Designing a minibinder against a DUF4176 protein

A binder for this site on the DUF4176 domain-containing protein from Erysipelotrichales faces a mixed chemical problem. Aromatic and aliphatic side chains lie among charged residues and exposed backbone, so the binder must cover greasy surface without stranding polar groups away from water. The structures and binding outcomes described here were all computed, with no experimental measurements behind them.

Target sequence: MKKEALRNILPIGSVVTLQKGRKKLMIIGRIQEDQYTNTLYEYAAVLYPEGVLNASELYMFQGEDIDRIYHVGLQEEEEFAFRSFMEQKLQDMNLLE

Starting binder, 63 residues: SVDLDGFAGEGGRMTRDELIAALIENIESLIEELRENPDSPNYAAYREMLIDTIRLLIRVLRQ

Co-folded model of the target and the binder:
């Protein structure tokens, strides 16, 4: 994962569309691994405005897949603390470029 | 796998100086994003992120 992608990462609660679709998604997770492929995704999301309809239904994607940002989620002290924590974890696992 | 559960358990708090440094880095990154992508359809979203981050930095400095 690139450091620039992490530093400009969208907070949870952000609403986006992807280049491959038109349905809005709400980001509810970051730095998520798909357990079947072991791919590390920058984002996990649910349908907007439906939310969680099926506990196993998550849309995983990279920042480069985002087409449009409709809403930026809450950014306050705890968000930046969590970004620092994510950066440290990724660095310790040698997953940052 | 990347285990993020430790945030709550390891004290996911930052010192004031650490927070200030992180906010400054984010501000610099957002400025570069805006400079490099003046025609982006997401320009307004990145500008909003920048403004929010600057306001937080100011709040922290006044504490």
């Amino acid at each position: 994962m690139k450091k620039e992608a992490l530093r400009n990462i969208l907070p949870i609660g952000s609403v986006v569309t992807l280049q491959k679709g038109r349905k809005k998604l709400m980001i509810i997770g970051r730095i998520q691994e798909d357990q079947y492929t072991n791919t590390l995704y920058e984002y996990a999301a649910v349908l907007y405005p439906e939310g969680v309809l099926n506990a196993s239904e998550l849309y995983m994607f990279q920042g480069e897949d985002i087409d449009r940002i409709y809403h930026v989620g809450l950014q306050e002290e705890e968000e930046f603390a969590f970004r620092s924590f994510m950066e440290q974890k990724l660095q310790d696992m040698n997953l940052l470029e | 796998s990347v285990d993020l559960d430790g945030f709550a358990g390891e004290g996911g708090r930052m010192t004031r100086d650490e927070l200030i440094a992180a906010l400054i880095e984010n501000i610099e990154s957002l400025i570069e994003e805006l400079r490099e992508n003046p025609d982006s359809p997401n320009y307004a979203a990145y500008r909003e992120m920048l403004i929010d981050t600057i306001r937080l930095l100011i709040r922290v400095l006044r504490q």

Each mutant was made from, and compared with, the best design so far, called the reference.

1. From what the model said, Asn42Tyr likely diminished binding. In the loop between the binder's helices, Asn42 had hydrogen-bonded to the backbone of target Asp67 and Ile69. Tyrosine bonded to the backbone of target Gly63 and Ile66 instead, while binder Tyr46 and Met49 lost contact with target Ile69 and Leu10, respectively. The new bonds apparently did not compensate.

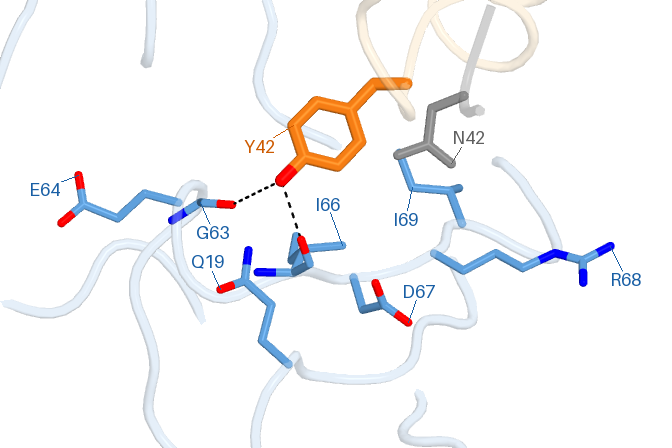
Asn42Tyr, with the old side chain in gray, the new one in orange, and target residues including Gly63, Ile66, Asp67 and Ile69 in blue. Throughout, dashed lines are the polar contacts of just the one model drawn; the text goes by what most predictions agree on, which may be fewer bonds.

2. When Pro41Asp was introduced, the predicted verdict for binding was no real change. This loop proline had only grazed target Arg68, and aspartate found no lasting partner, so little seemed to be at stake.

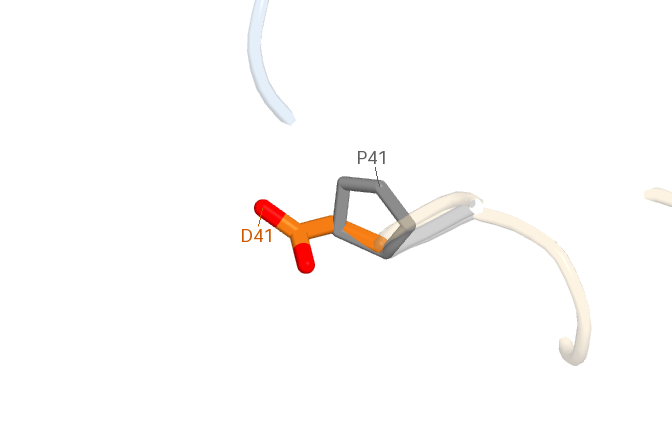
Pro41Asp, with no target residue near enough to be drawn.

3. With Asn42Met, predicted affinity fell relative to the reference. Methionine lay against target Ile66 and Ile69 but made none of the asparagine's backbone hydrogen bonds, and binder Tyr46 again left target Ile69. Hydrophobic contact seemed a poor substitute for the amide.

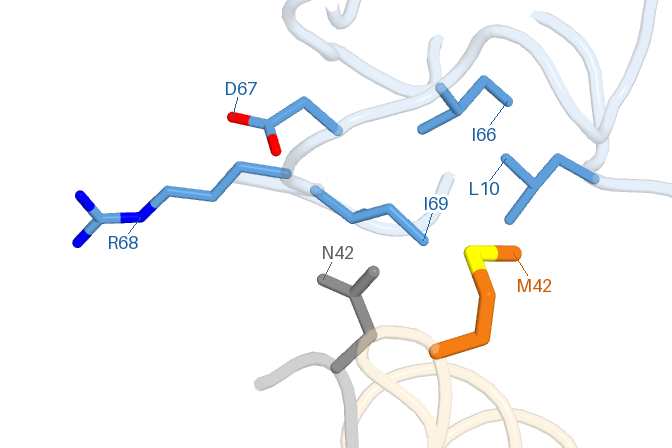
Asn42Met beside target Leu10, Ile66, Asp67, Arg68 and Ile69.

4. According to the model, Glu48Arg likely had little effect on binding. Glu48, on the binder's second helix, had merely brushed target Val72, and arginine made no stable contact. Reversing a charge this peripheral appeared to matter little.

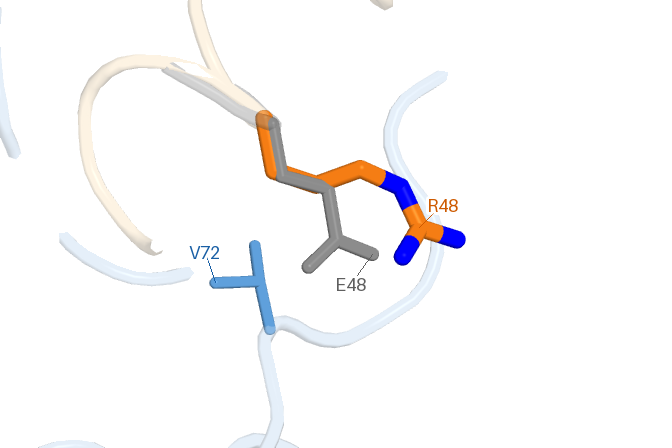
Glu48Arg near target Val72.

5. For Leu4Ile, the computed verdict was impaired binding. Leu4, in the binder's N-terminal loop, had nestled against target Phe82, Phe85 and Met86. Isoleucine left that patch and only skimmed target Gln32, while binder Val2 and Phe7 also lost some packing. Branching next to the backbone may have kept the loop from seating.

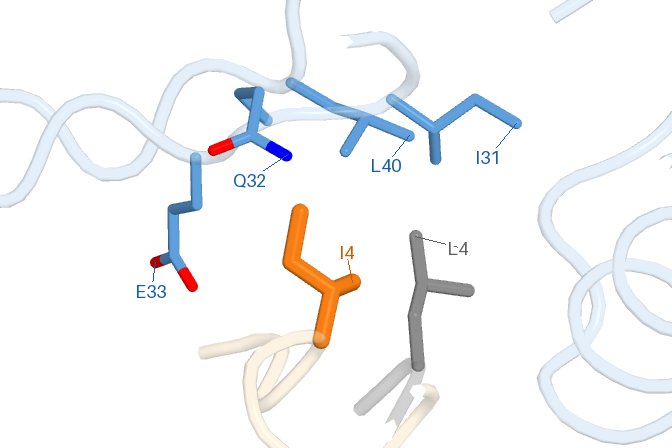
Leu4Ile, with the old binder laid onto the new pose, near target Ile31, Gln32, Glu33 and Leu40.

6. Leu56Thr raised predicted affinity relative to the reference. On the second helix, leucine had touched target Glu76 and Phe80, whereas threonine touched Glu77 and Phe80. Binder Leu19 shifted from target Glu77 to Phe80, and binder Val2 reached target Leu90. A smaller, more polar residue may have suited this acidic border and let the binder settle differently. This mutant became the reference.

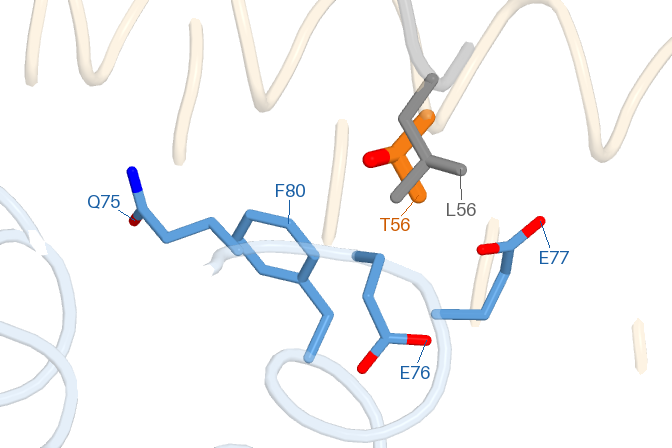
Leu56Thr beside target Gln75, Glu76, Glu77 and Phe80.

7. The model suggested that Ser29Tyr left binding about the same. On the first helix, serine's hydrogen bond to target Asn8 gave way to ring packing against target Glu4 and Asn8, perhaps an even trade. The edit was not kept.

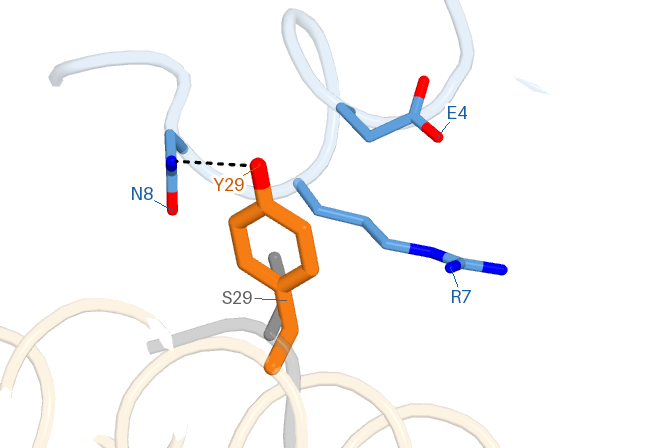
Ser29Tyr beside target Glu4, Arg7 and Asn8.

8. When Glu32Arg was introduced, the prediction was essentially unchanged binding. The first-helix glutamate had lacked a steady partner, and arginine formed a salt bridge with target Glu4. Exposed ion pairs often barely repay the cost of shedding water, which may have applied here. The reference stayed.

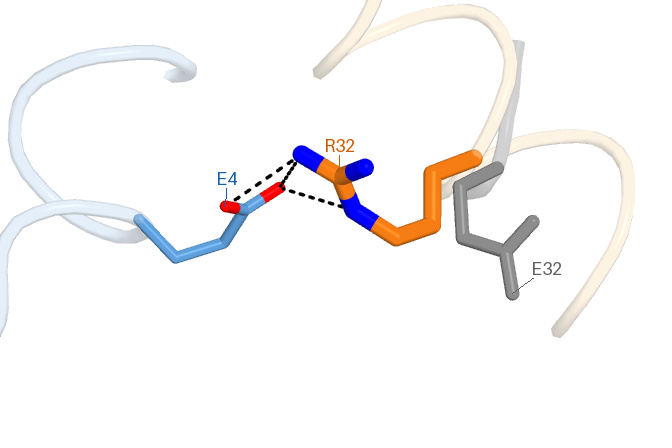
Glu32Arg near target Glu4.

9. Against the reference, Asn42Gln lowered the expected affinity. Glutamine kept the amide but, being one carbon longer, bonded to the backbone of target Ile66 instead of Asp67 and Ile69. This suggested that reach mattered as well as chemistry.

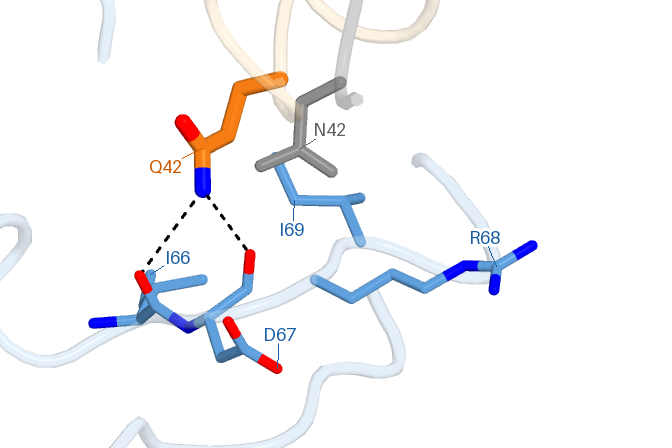
Asn42Gln beside target Ile66, Asp67, Arg68 and Ile69.

10. By the model's account, Glu25Trp likely weakened binding. Glu25, on the first helix, had both leaned on target Arg7 and formed a salt bridge with it. Tryptophan preserved only the packing, which pointed to a useful role for the charge.

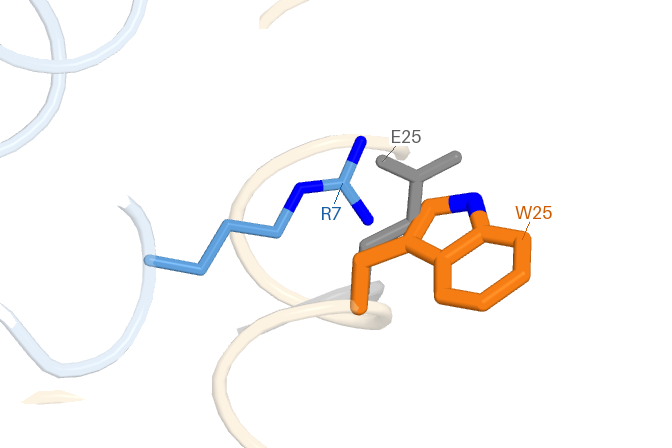
Glu25Trp beside target Arg7.

11. With Phe7Val in place, the predicted verdict was poorer binding. The ring, in the N-terminal loop, had covered target Ala81, Phe82 and Phe85. Valine held no lasting contact, and binder Val2 came away from target Ile31, Leu90 and Met93, as though the ring had anchored its neighbours too.

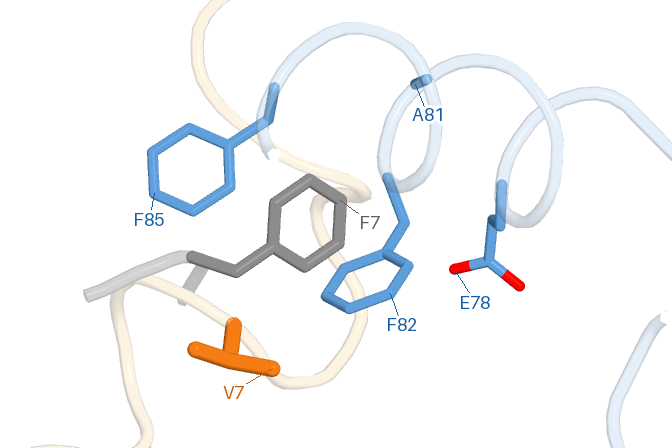
Phe7Val near target Glu78, Ala81, Phe82 and Phe85.

12. Asn42Phe reduced modelled affinity relative to the reference. The ring rested on target Ile66, Asp67 and Ile69 without hydrogen bonding. Like the earlier replacements here, it gave up the original backbone bonds, contact with target Arg68, and binder Tyr46's packing on target Ile69, a plausible shared cause.

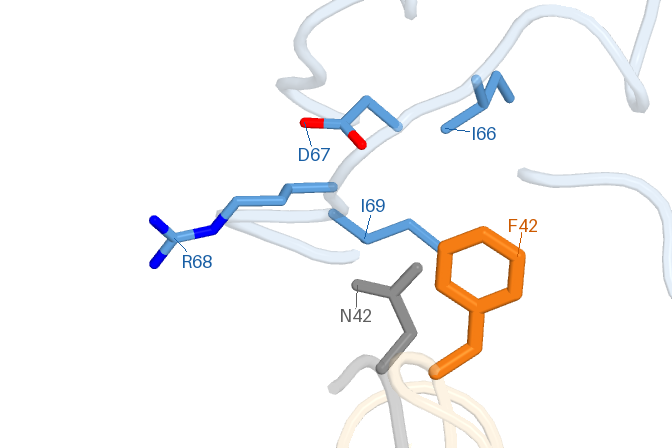
Asn42Phe beside target Ile66, Asp67, Arg68 and Ile69.

13. From what the model said, Gly11Glu likely enhanced binding. Glycine in the N-terminal loop had made no stable contact, whereas glutamate formed a salt bridge with target Lys89, possibly tethering the loop beside the hydrophobic patch. Binder Asn26 also gained packing on target Phe80 and a hydrogen bond to target Arg83. The edit joined Leu56Thr in the reference.

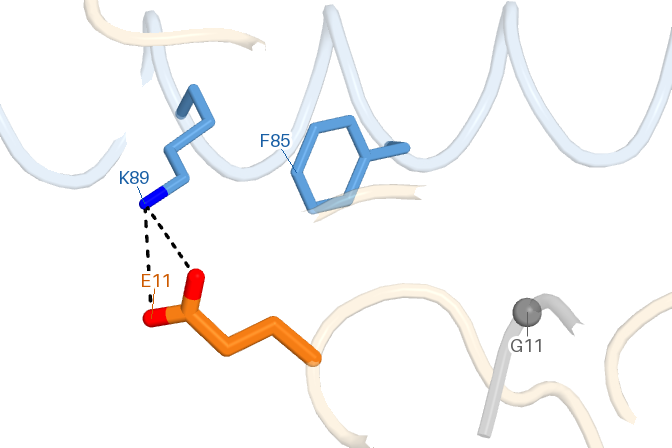
Gly11Glu, with the old binder laid onto the new pose, near target Phe85 and Lys89.

14. When Leu4Phe was introduced, the computed verdict was no appreciable change in binding. Phenylalanine kept leucine's contacts with target Phe82, Phe85, Met86 and Lys89, and picked up target Ile31 as binder Val2 lost it. Unlike isoleucine, it stayed on the patch, which probably explained the tolerance. Leucine was retained.

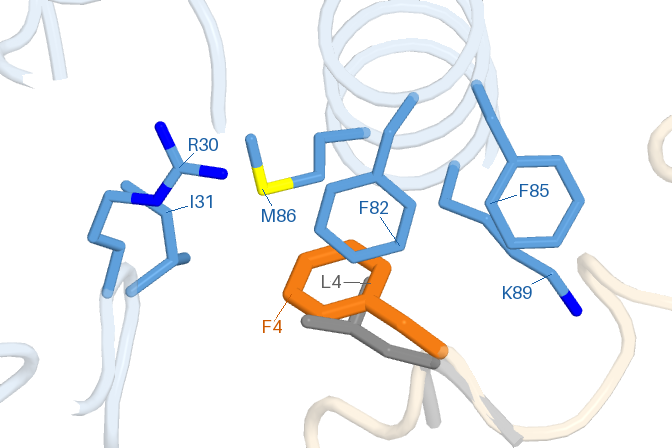
Leu4Phe among target Ile31, Phe82, Phe85, Met86 and Lys89.

15. With Leu23Tyr, predicted affinity dropped far below that of the reference. Both side chains met target Phe80 from the first helix, but binder Val2, Met14 and Leu19 lost contact with target Leu40, Ala81 and Glu77, respectively. The bulkier, hydroxyl-bearing ring may have disturbed the fit, although the contacts did not fully explain so large a drop.

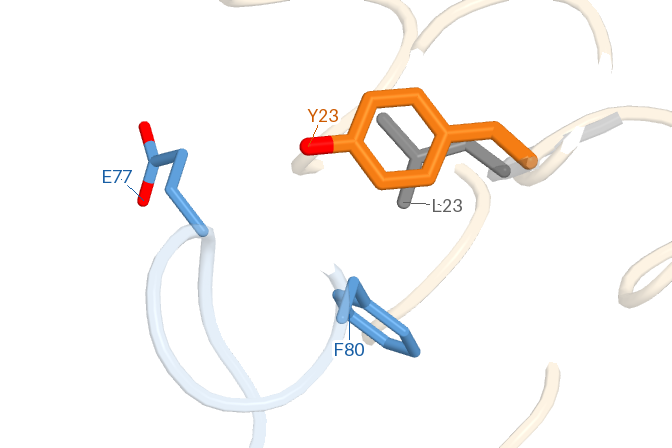
Leu23Tyr beside target Glu77 and Phe80.

16. The model indicated that Phe7Gly likely diminished binding. The ring's packing shrank to a faint touch on target Phe85, and binder Leu4 lost target Phe82 and Phe85. As with valine, removing the large side chain seemed to loosen the surrounding loop.

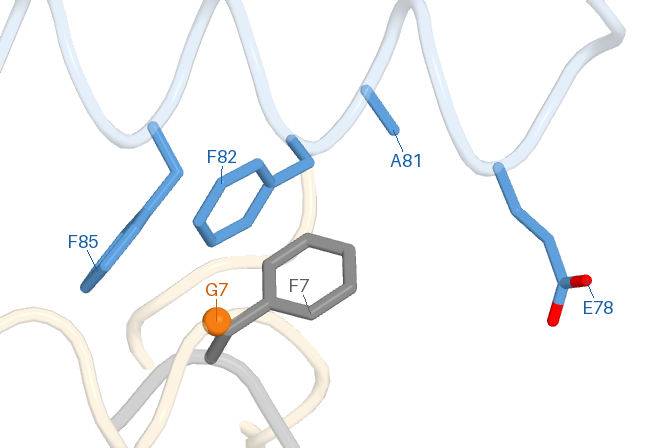
Phe7Gly near target Glu78, Ala81, Phe82 and Phe85.

17. For Ser29Gln, the predicted verdict was weaker binding. Glutamine exchanged serine's hydrogen bond to target Asn8 for one to the backbone of target Glu4, and packed on Glu4 and Asn8 rather than Arg7. Tyrosine had lost the Asn8 bond without penalty in an earlier reference, so that loss alone was an unlikely cause. Packing lost by binder Val2 and Leu19 may have contributed.

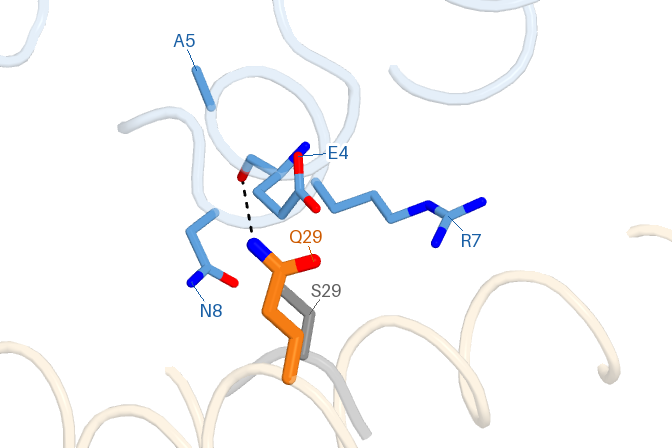
Ser29Gln beside target Glu4, Ala5, Arg7 and Asn8.

The best design was Gly11Glu/Leu56Thr, which was predicted to be far better than the start and had a confidently modelled interface.

Final sequence: SVDLDGFAGEEGRMTRDELIAALIENIESLIEELRENPDSPNYAAYREMLIDTIRTLIRVLRQ

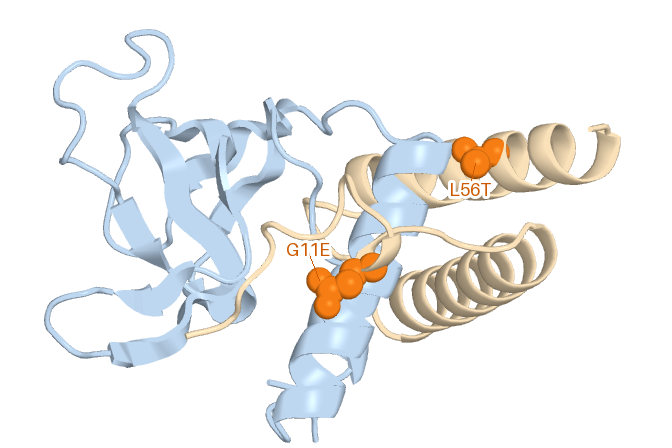
The final complex, with the target in pale blue, the binder in pale orange, and the Gly11Glu/Leu56Thr side chains as orange spheres.

For this target, the predictions favored a hydrophobic N-terminal loop over the patch around target Phe82 and Phe85, with phenylalanine at binder position 7 and leucine or phenylalanine at 4. Beside target Phe80, they favored leucine at binder position 23 and the smaller, polar threonine at 56. The preferred polar anchors were binder Asn42 against the backbone of target Asp67 and Ile69, and binder Glu11 and Glu25 opposite target Lys89 and Arg7. The edits tried at binder positions 32, 41 and 48 made little difference. On the binder, the predictions argued against isoleucine at 4, small residues at 7, tryptophan at 25, glutamine at 29, longer side chains at 42 and, most strongly, tyrosine at 23.